# Designing a minibinder against Tle3

The target is a Gammaproteobacteria protein containing a domain of Tle3, a phospholipase effector of the type VI secretion system; the sequence here may be just one domain. Its binding site consists of an exposed strand and neighboring helices.

Target sequence: LFLWLHIQHMNPTNDRQVYACPPRPYYVVAALRLAKLVAAIRSKQADVPVTIVCHSQGNMIGMAAAFLGDQLDPVTDAAGKTGRCVADNYVLC

Starting minibinder, 90 residues: SREERLRRIAREAIRQVRRQFPDVEDAGGHIYIDVEDLDDGDRPELIVVLQAAGGHIIIIKEPVDDDDDDEAIDIIADAAIEAIRRVRSQ

Structure prediction before any mutation:
């Protein structure tokens, strides 16, 4: 139902940040990437039920993705329906 | 290559899910390699996207160690199977 080849270009970062602590911008980029994956899904069918399963280290990214996705503008699909860039369920393992 | 390995892991996990749920579509299961937290958590992560019967999209985000393909396959497949069962019971 989906052609996702263009998603590969959304993996931009092996960049290390200058800061002494963990590179927080990288977490934001990874979380935004996951939120944008939900946005891409909803741009095809805005009301589709979506569940994201995260495991271990990915749990922080999943939580951040829900937060950032909630702040993005809703997307509109070809049928004119709108949907938020947030999954319906987040399962944090 | 690492990408070829991760794609194979994703395909095998998807095949196991389809074996149990033949009506599940691969909604473009695509391999993304993320660099995680640099505090010893630098493992690539695999993102697998599945579409279950009825249209429900399931996204599995799983860190993958370099030398344990079978474990990664099992974890991803089991997570997907459990997620599918849960959404069907709703």
């Amino acid at each position: 139902l989906f052609l996702w080849l263009h998603i590969q270009h959304m993996n931009p970062t092996n960049d290390r940040q200058v800061y002494a602590c963990p590179p927080r911008p990288y977490y934001v980029v990874a979380a935004l990437r996951l939120a944008k994956l939900v946005a891409a899904i909803r741009s095809k069918q805005a009301d589709v039920p979506v569940t994201i399963v995260c495991h271990s280290q990915g749990n922080m990214i999943g939580m951040a993705a829900a937060f950032l996705g909630d702040q993005l503008d809703p997307v509109t699909d070809a049928a004119g329906k709108t949907g938020r860039c947030v999954a319906d369920n987040y399962v944090l393992c | 290559s690492r990408e070829e390995r991760l794609r194979r892991i994703a395909r095998e996990a998807i095949r196991q899910v389809r074996r149990q749920f033949p009506d599940v579509e691969d909604a473009g299961g695509h391999i993304y390699i993320d660099v995680e937290d640099l505090d010893d958590g630098d493992r690539p992560e695999l993102i697998v996207v599945l579409q279950a019967a009825g249209g429900h999209i399931i996204i599995i985000k799983e860190p993958v160690d370099d030398d344990d393909d079978d474990e990664a396959i099992d974890i991803i497949a089991d997570a997907a199977i459990e997620a599918i069962r849960r959404v069907r019971s709703q």

All structures and binding effects here are computed estimates, and only experiments could confirm them. A script chooses the changes, always in the binder, and each step is compared with the working design, the best so far.

Initially, binder strand 3 pairs with the target strand: I57, I59 and K61 form backbone hydrogen bonds to target P49, T51, V53 and H55. Their side chains rest on hydrophobic target residues, including L37, I41 and I61.

## The binder's sheet and surrounding loops

Step 1. What does V35L/I47Q do? V35 in strand 1 has no steady target contact, while I47 in strand 2 grazes target L37.

Prediction: The pair is predicted to diminish binding sharply, leaving no reliable pose. A polar glutamine may suit this hydrophobic neighborhood poorly, or leucine may disturb the binder's packing.

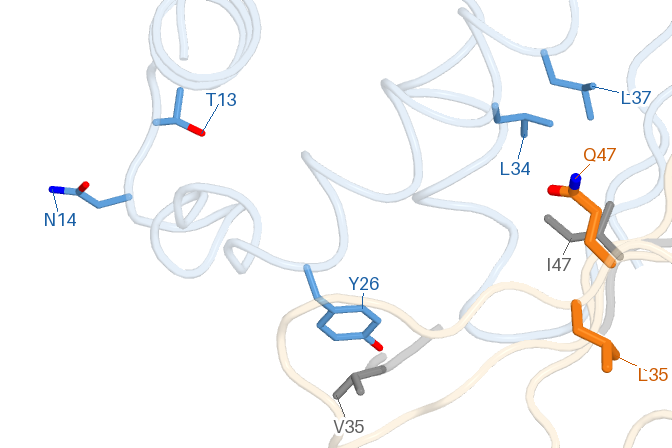
I47Q and V35L near target Y26, L34 and L37, with old side chains gray, new ones orange and target residues blue. In every panel, a dashed line is a polar contact in that particular model; a bond that most other predictions lack is treated as absent in the text.

Step 2. How does R7S/A27T/G55R fare? R7 in helix 1 and loop residue A27 lack steady contacts; G55, also in a loop, brushes target V48 and P49.

Prediction: It is inferior by the score. The pose shifts, yet R55 only brushes the same residues and the others gain nothing. The loop before strand 3 may need glycine's flexibility.

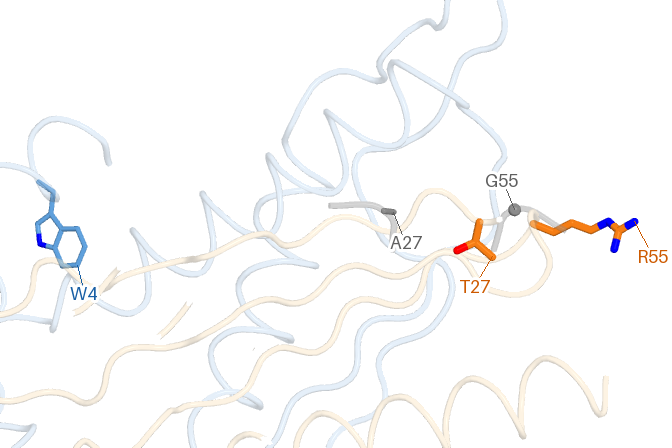
G55R and A27T, with target W4.

Step 3. What about E25L/A27L, at two loop positions with no lasting hold on the target?

Prediction: This is computed to be unfavorable. Neither leucine finds a target partner, so the contacts offer no explanation.

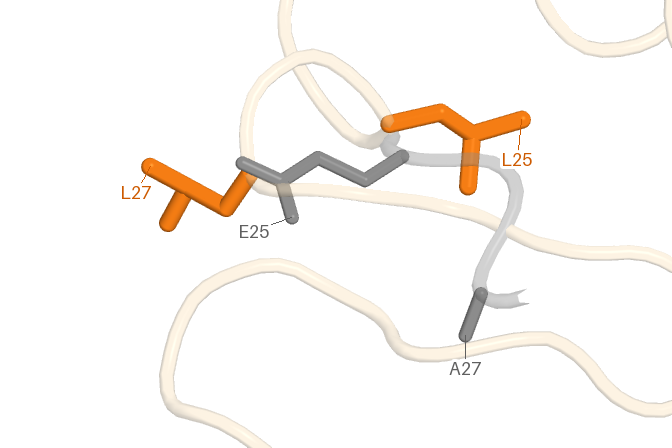
A27L and E25L, with no target residue close enough to draw.

Step 4. What follows from Y32H/R43H? Y32 in strand 1 makes no steady contact, and loop residue R43 lightly touches target S56 and Q57.

Prediction: The variant is inferior by the score. The binder shifts, and neither histidine holds the target. Histidine may lack arginine's reach, though the lost contact is faint.

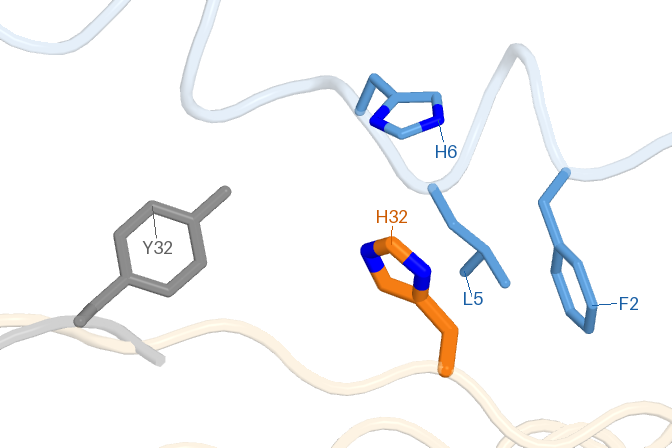
Y32H, with target F2, L5 and H6.

Step 5. How does D34Y/Q51M compare? D34 in strand 1 forms a salt bridge with target R33, while Q51 in strand 2 has no regular partner on the target.

Prediction: It is computed to be strongly unfavorable, with no dependable pose. Tyrosine cannot supply the salt bridge's negative charge, but Q51M could also contribute.

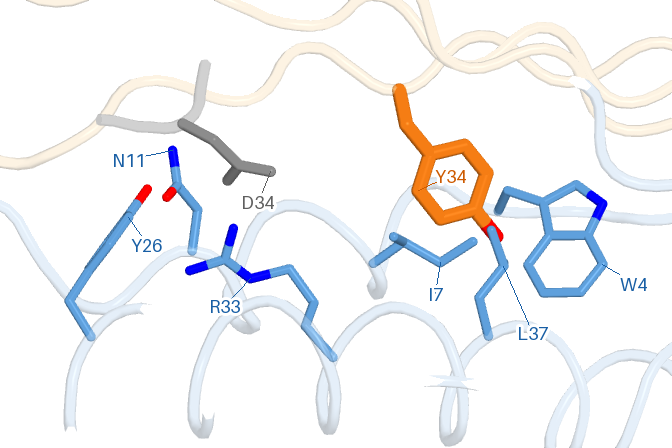
D34Y laid onto the earlier pose, with target Y26, R33 and L37.

## Strand 3 and its neighbors

Step 6. What happens with E36P/I58V? E36 in strand 1 skims target Y26, and I58 in strand 3 skims target T51.

Prediction: The two designs are about level by the score, so the starting design stays. In a shifted pose, P36 packs against target Y26, as proline often does with aromatic rings, while V58 still skims target T51. The added contact brings no net gain.

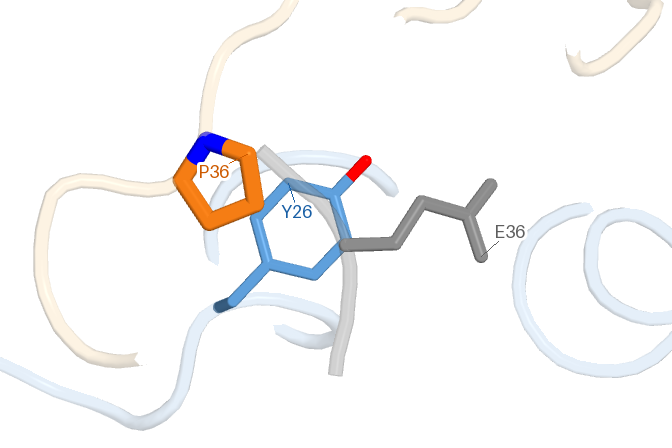
E36P beside target Y26.

Step 7. Where does G55P/E62L lead? G55 brushes target V48 and P49, while E62 in strand 3 both hydrogen-bonds to and lies against target H55.

Prediction: Modelled binding diminishes greatly, and no pose is trustworthy. Leucine's side chain cannot hydrogen-bond, and proline restricts the loop; either could be responsible.

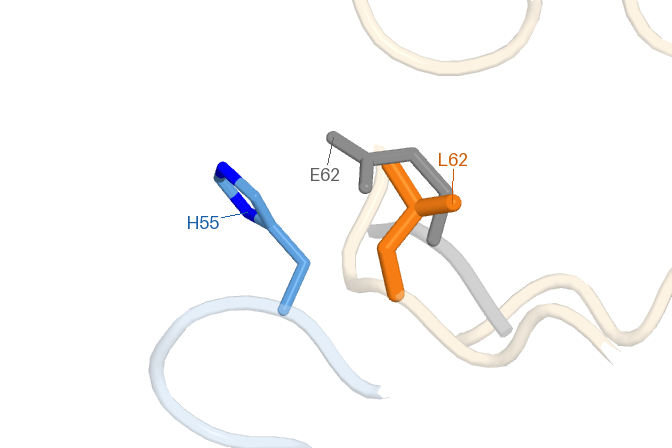
E62L beside target H55.

Step 8. What is the effect of Y32E/K61P? Y32 has no steady contact. K61 makes backbone hydrogen bonds to target V53 and H55 and leans on target I61.

Prediction: The pair is computed to be unfavorable. E32 gains nothing, and P61 merely grazes target H55. As the pose shifts, binder H56 swaps its former contacts for packing on target I41 and backbone bonds to target P49 and T51. Proline lacks a backbone NH, which probably disrupts the strand pairing.

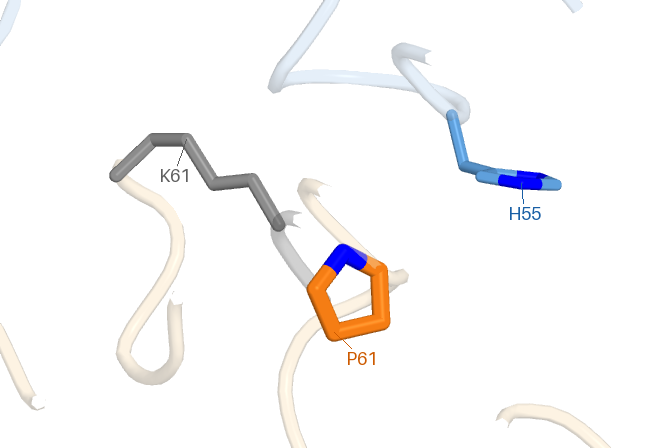
K61P beside target H55.

Step 9. How does E3D/E62D perform? E3 in helix 1 does not engage the target, whereas E62 holds target H55.

Prediction: It is far inferior by the score, with no credible pose. Aspartate keeps the charge but is one carbon shorter, perhaps too short to reach the histidine.

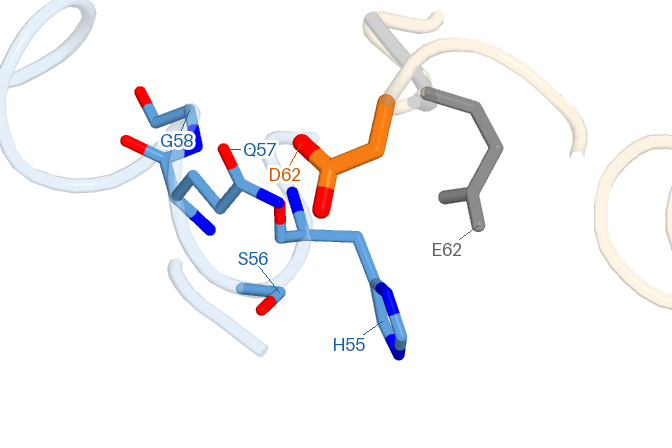
E62D laid onto the earlier pose, with target H55, S56, Q57 and G58.

Step 10. And D39E/E62D? Loop residue D39 has no steady contact, and E62 is again the partner of target H55.

Prediction: This too is predicted to diminish binding severely and leaves the pose uncertain. Two similar results cast suspicion on the shared E62D, although it is never tested alone.

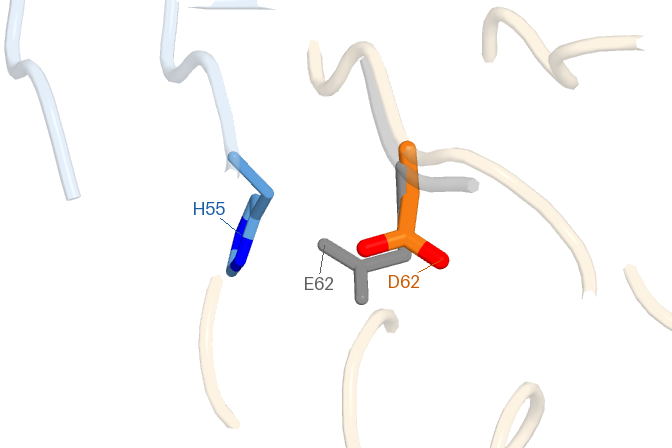
E62D beside target H55.

Step 11. What comes of Q51G/R86Q? Neither Q51 nor R86, in helix 2, touches the target consistently.

Prediction: The result is computed to be highly unfavorable, with no reliable placement. Lost contacts cannot explain it; glycine may destabilize strand 2.

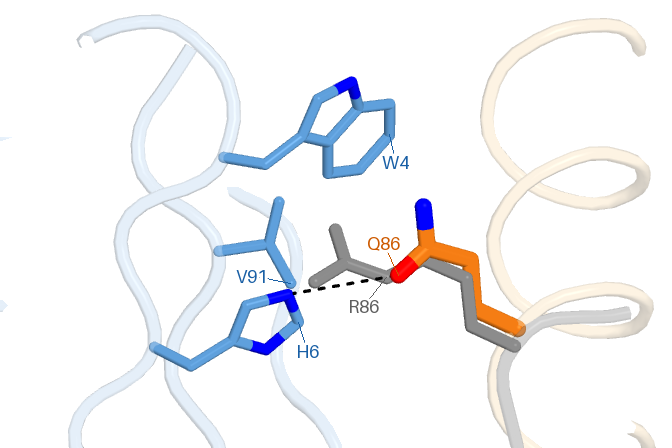
R86Q, with target W4, H6 and V91.

Step 12. How does R7T/D37M/E62N fare? R7 and strand 1 residue D37 lack steady contacts, while E62 bonds to target H55.

Prediction: It is much inferior by the score. The binder moves, none of the new residues engages the target, and binder H56 loses its hydrogen bond to target T51. Asparagine, like aspartate, may be too short at position 62.

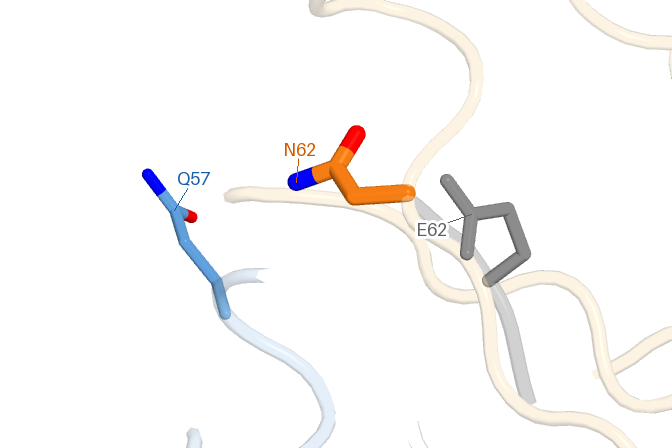
N62 replacing E62, with target Q57.

## The loops, helices and strand ends

Step 13. What does A27D/D37P/R43E do? A27 and D37 have no regular target partners, and R43 grazes target S56 and Q57.

Prediction: The trio is predicted to diminish binding greatly, and no convincing pose emerges. Reversing the charge at 43, amid many acidic binder residues, may be costly, but the changes cannot be separated.

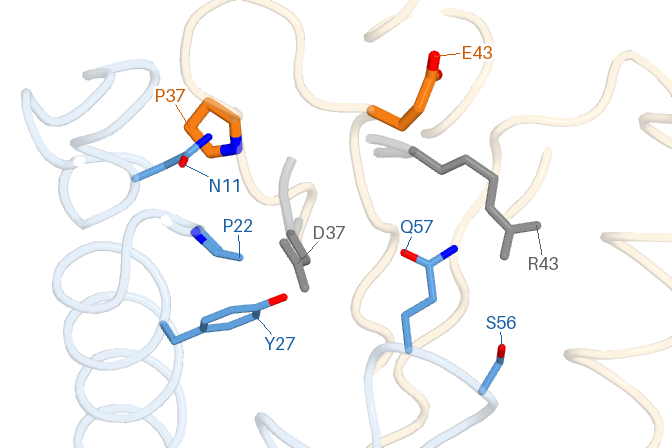
D37P and R43E laid onto the earlier pose, with target Y27, S56 and Q57.

Step 14. What about D39G/V87I? D39 makes no steady contact, and V87 in helix 2 just reaches target T51.

Prediction: The pair is superior by the score and becomes the working design. Neither new residue holds the target, so any benefit is probably indirect, perhaps through a more flexible loop. In the shifted pose, D34 loses its salt bridge and K61 its backbone bond to target H55.

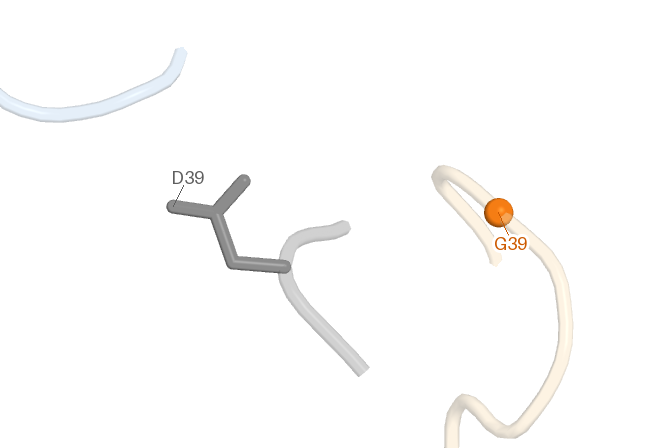
D39G, with no target residue close enough to draw.

Step 15. How does K61V/P63V compare? K61 now bonds to the backbone of target V53 and rests on target I61; P63, ending strand 3, grazes target H55.

Prediction: This is computed to be strongly unfavorable. The pose shifts: V61 only brushes target H55, V63 has no steady contact, and binder I60 leaves target V53. Valine generally suits strands, but here this end of the pairing appears to come loose.

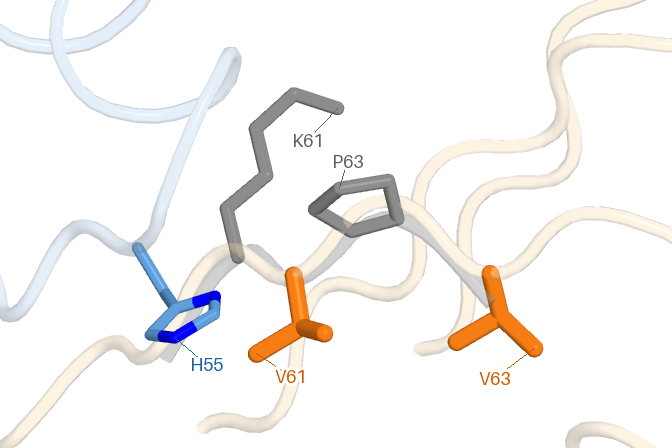
K61V and P63V, with target H55.

Step 16. What follows from D34I/D40P? Neither D34 nor loop residue D40 steadily contacts the target in the working design.

Prediction: Predicted binding diminishes steeply, with no dependable pose. The contacts do not show why; an acid near target R33 may still help, or proline may distort the loop.

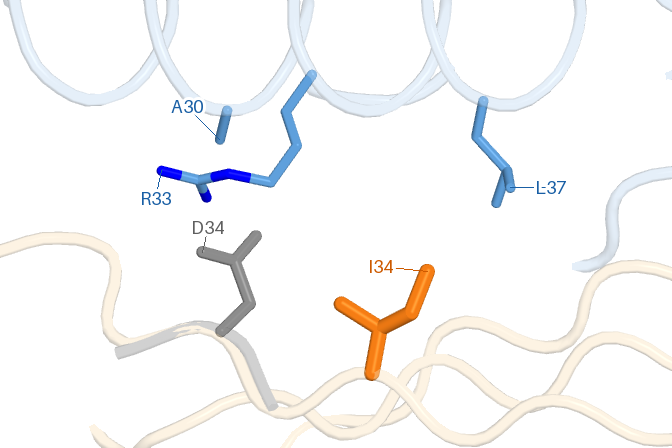
D34I laid onto the earlier pose, with target A30, R33 and L37.

Step 17. What happens with H30P/D37P? Both H30, in a loop, and D37 lack lasting target contacts.

Prediction: The pair is predicted to boost binding and joins D39G/V87I in the working design. The pose shifts without either proline engaging the target, so they may act by shaping the backbone. D37P also appears in step 13, so its value cannot be read from that result alone.

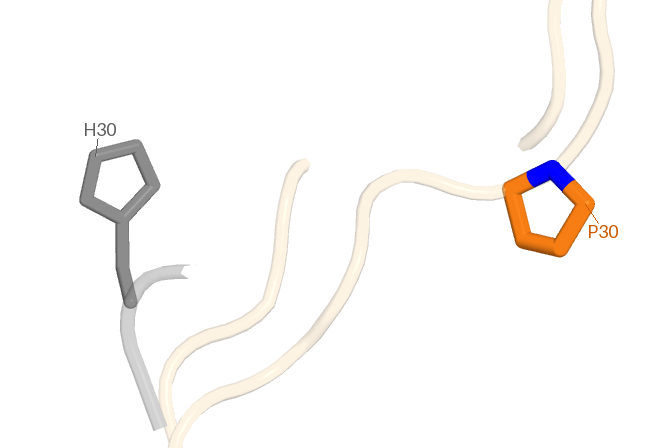
H30P, with no target residue close enough to draw.

Step 18. How does I9R/K61V/P63V perform? I9 in helix 1 has no steady contact. K61 still bonds to target V53 and rests on target I61, while P63 grazes target H55.

Prediction: The trio is computed to be favorable and is kept. V61 packs against target L34, C54 and I61 and makes backbone bonds to target V53 and H55. V63 meets target Q57, while R9 gains no contact.

In the shifted pose, binder L38, D40 and A79 gain contacts with target Y27, Y26 and V53, respectively. Binder H56 gives up target V50 and T51, and binder I59 leaves target I41. Valine seems to fit the hydrophobic patch well, but the same two valines fare poorly in step 15. Their benefit probably depends on I9R, the added prolines, or both.

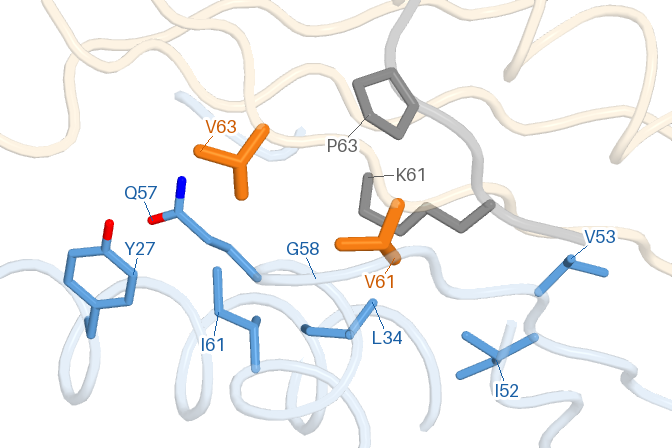
K61V and P63V, with target L34, V53, Q57 and I61.

## The whole interface

The best design overall carries I9R/H30P/D37P/D39G/K61V/P63V/V87I. It is far superior to the start by the score, and its interface is predicted with confidence.

Final sequence: SREERLRRRAREAIRQVRRQFPDVEDAGGPIYIDVEPLGDGDRPELIVVLQAAGGHIIIIVEVVDDDDDDEAIDIIADAAIEAIRRIRSQ

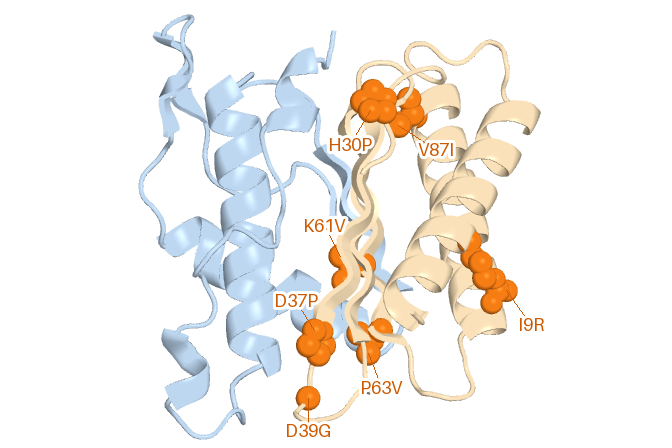
The final complex, with the target pale blue, the binder pale orange and side chains that differ from the start as orange spheres.

The predictions favor a binder strand paired along target P49 to H55, with branched hydrophobic side chains at alternating positions. Binder I57 covers target I41, V48 and V50; I59 covers target L37 and I52; and V61, given suitable surroundings, covers target L34, C54 and I61. Glutamate at binder 62 appears to offer the reach and hydrogen bonding that target H55 needs.

Around this strand, the model places binder acids E36 and D40 against target R33 and Y26, respectively, and L38 on the rings of target Y26 and Y27. Binder V63 meets target Q57, while I75, A79 and R86 of helix 2 pack on target H55, V53 and V91.

The predictions discourage proline at binder 61 and shorter or nonpolar residues at 62. They also suggest caution about a polar residue at 47 and replacing D34, Q51 or G55. All of this evidence comes from combined changes, so it is best rechecked whenever the surrounding design changes.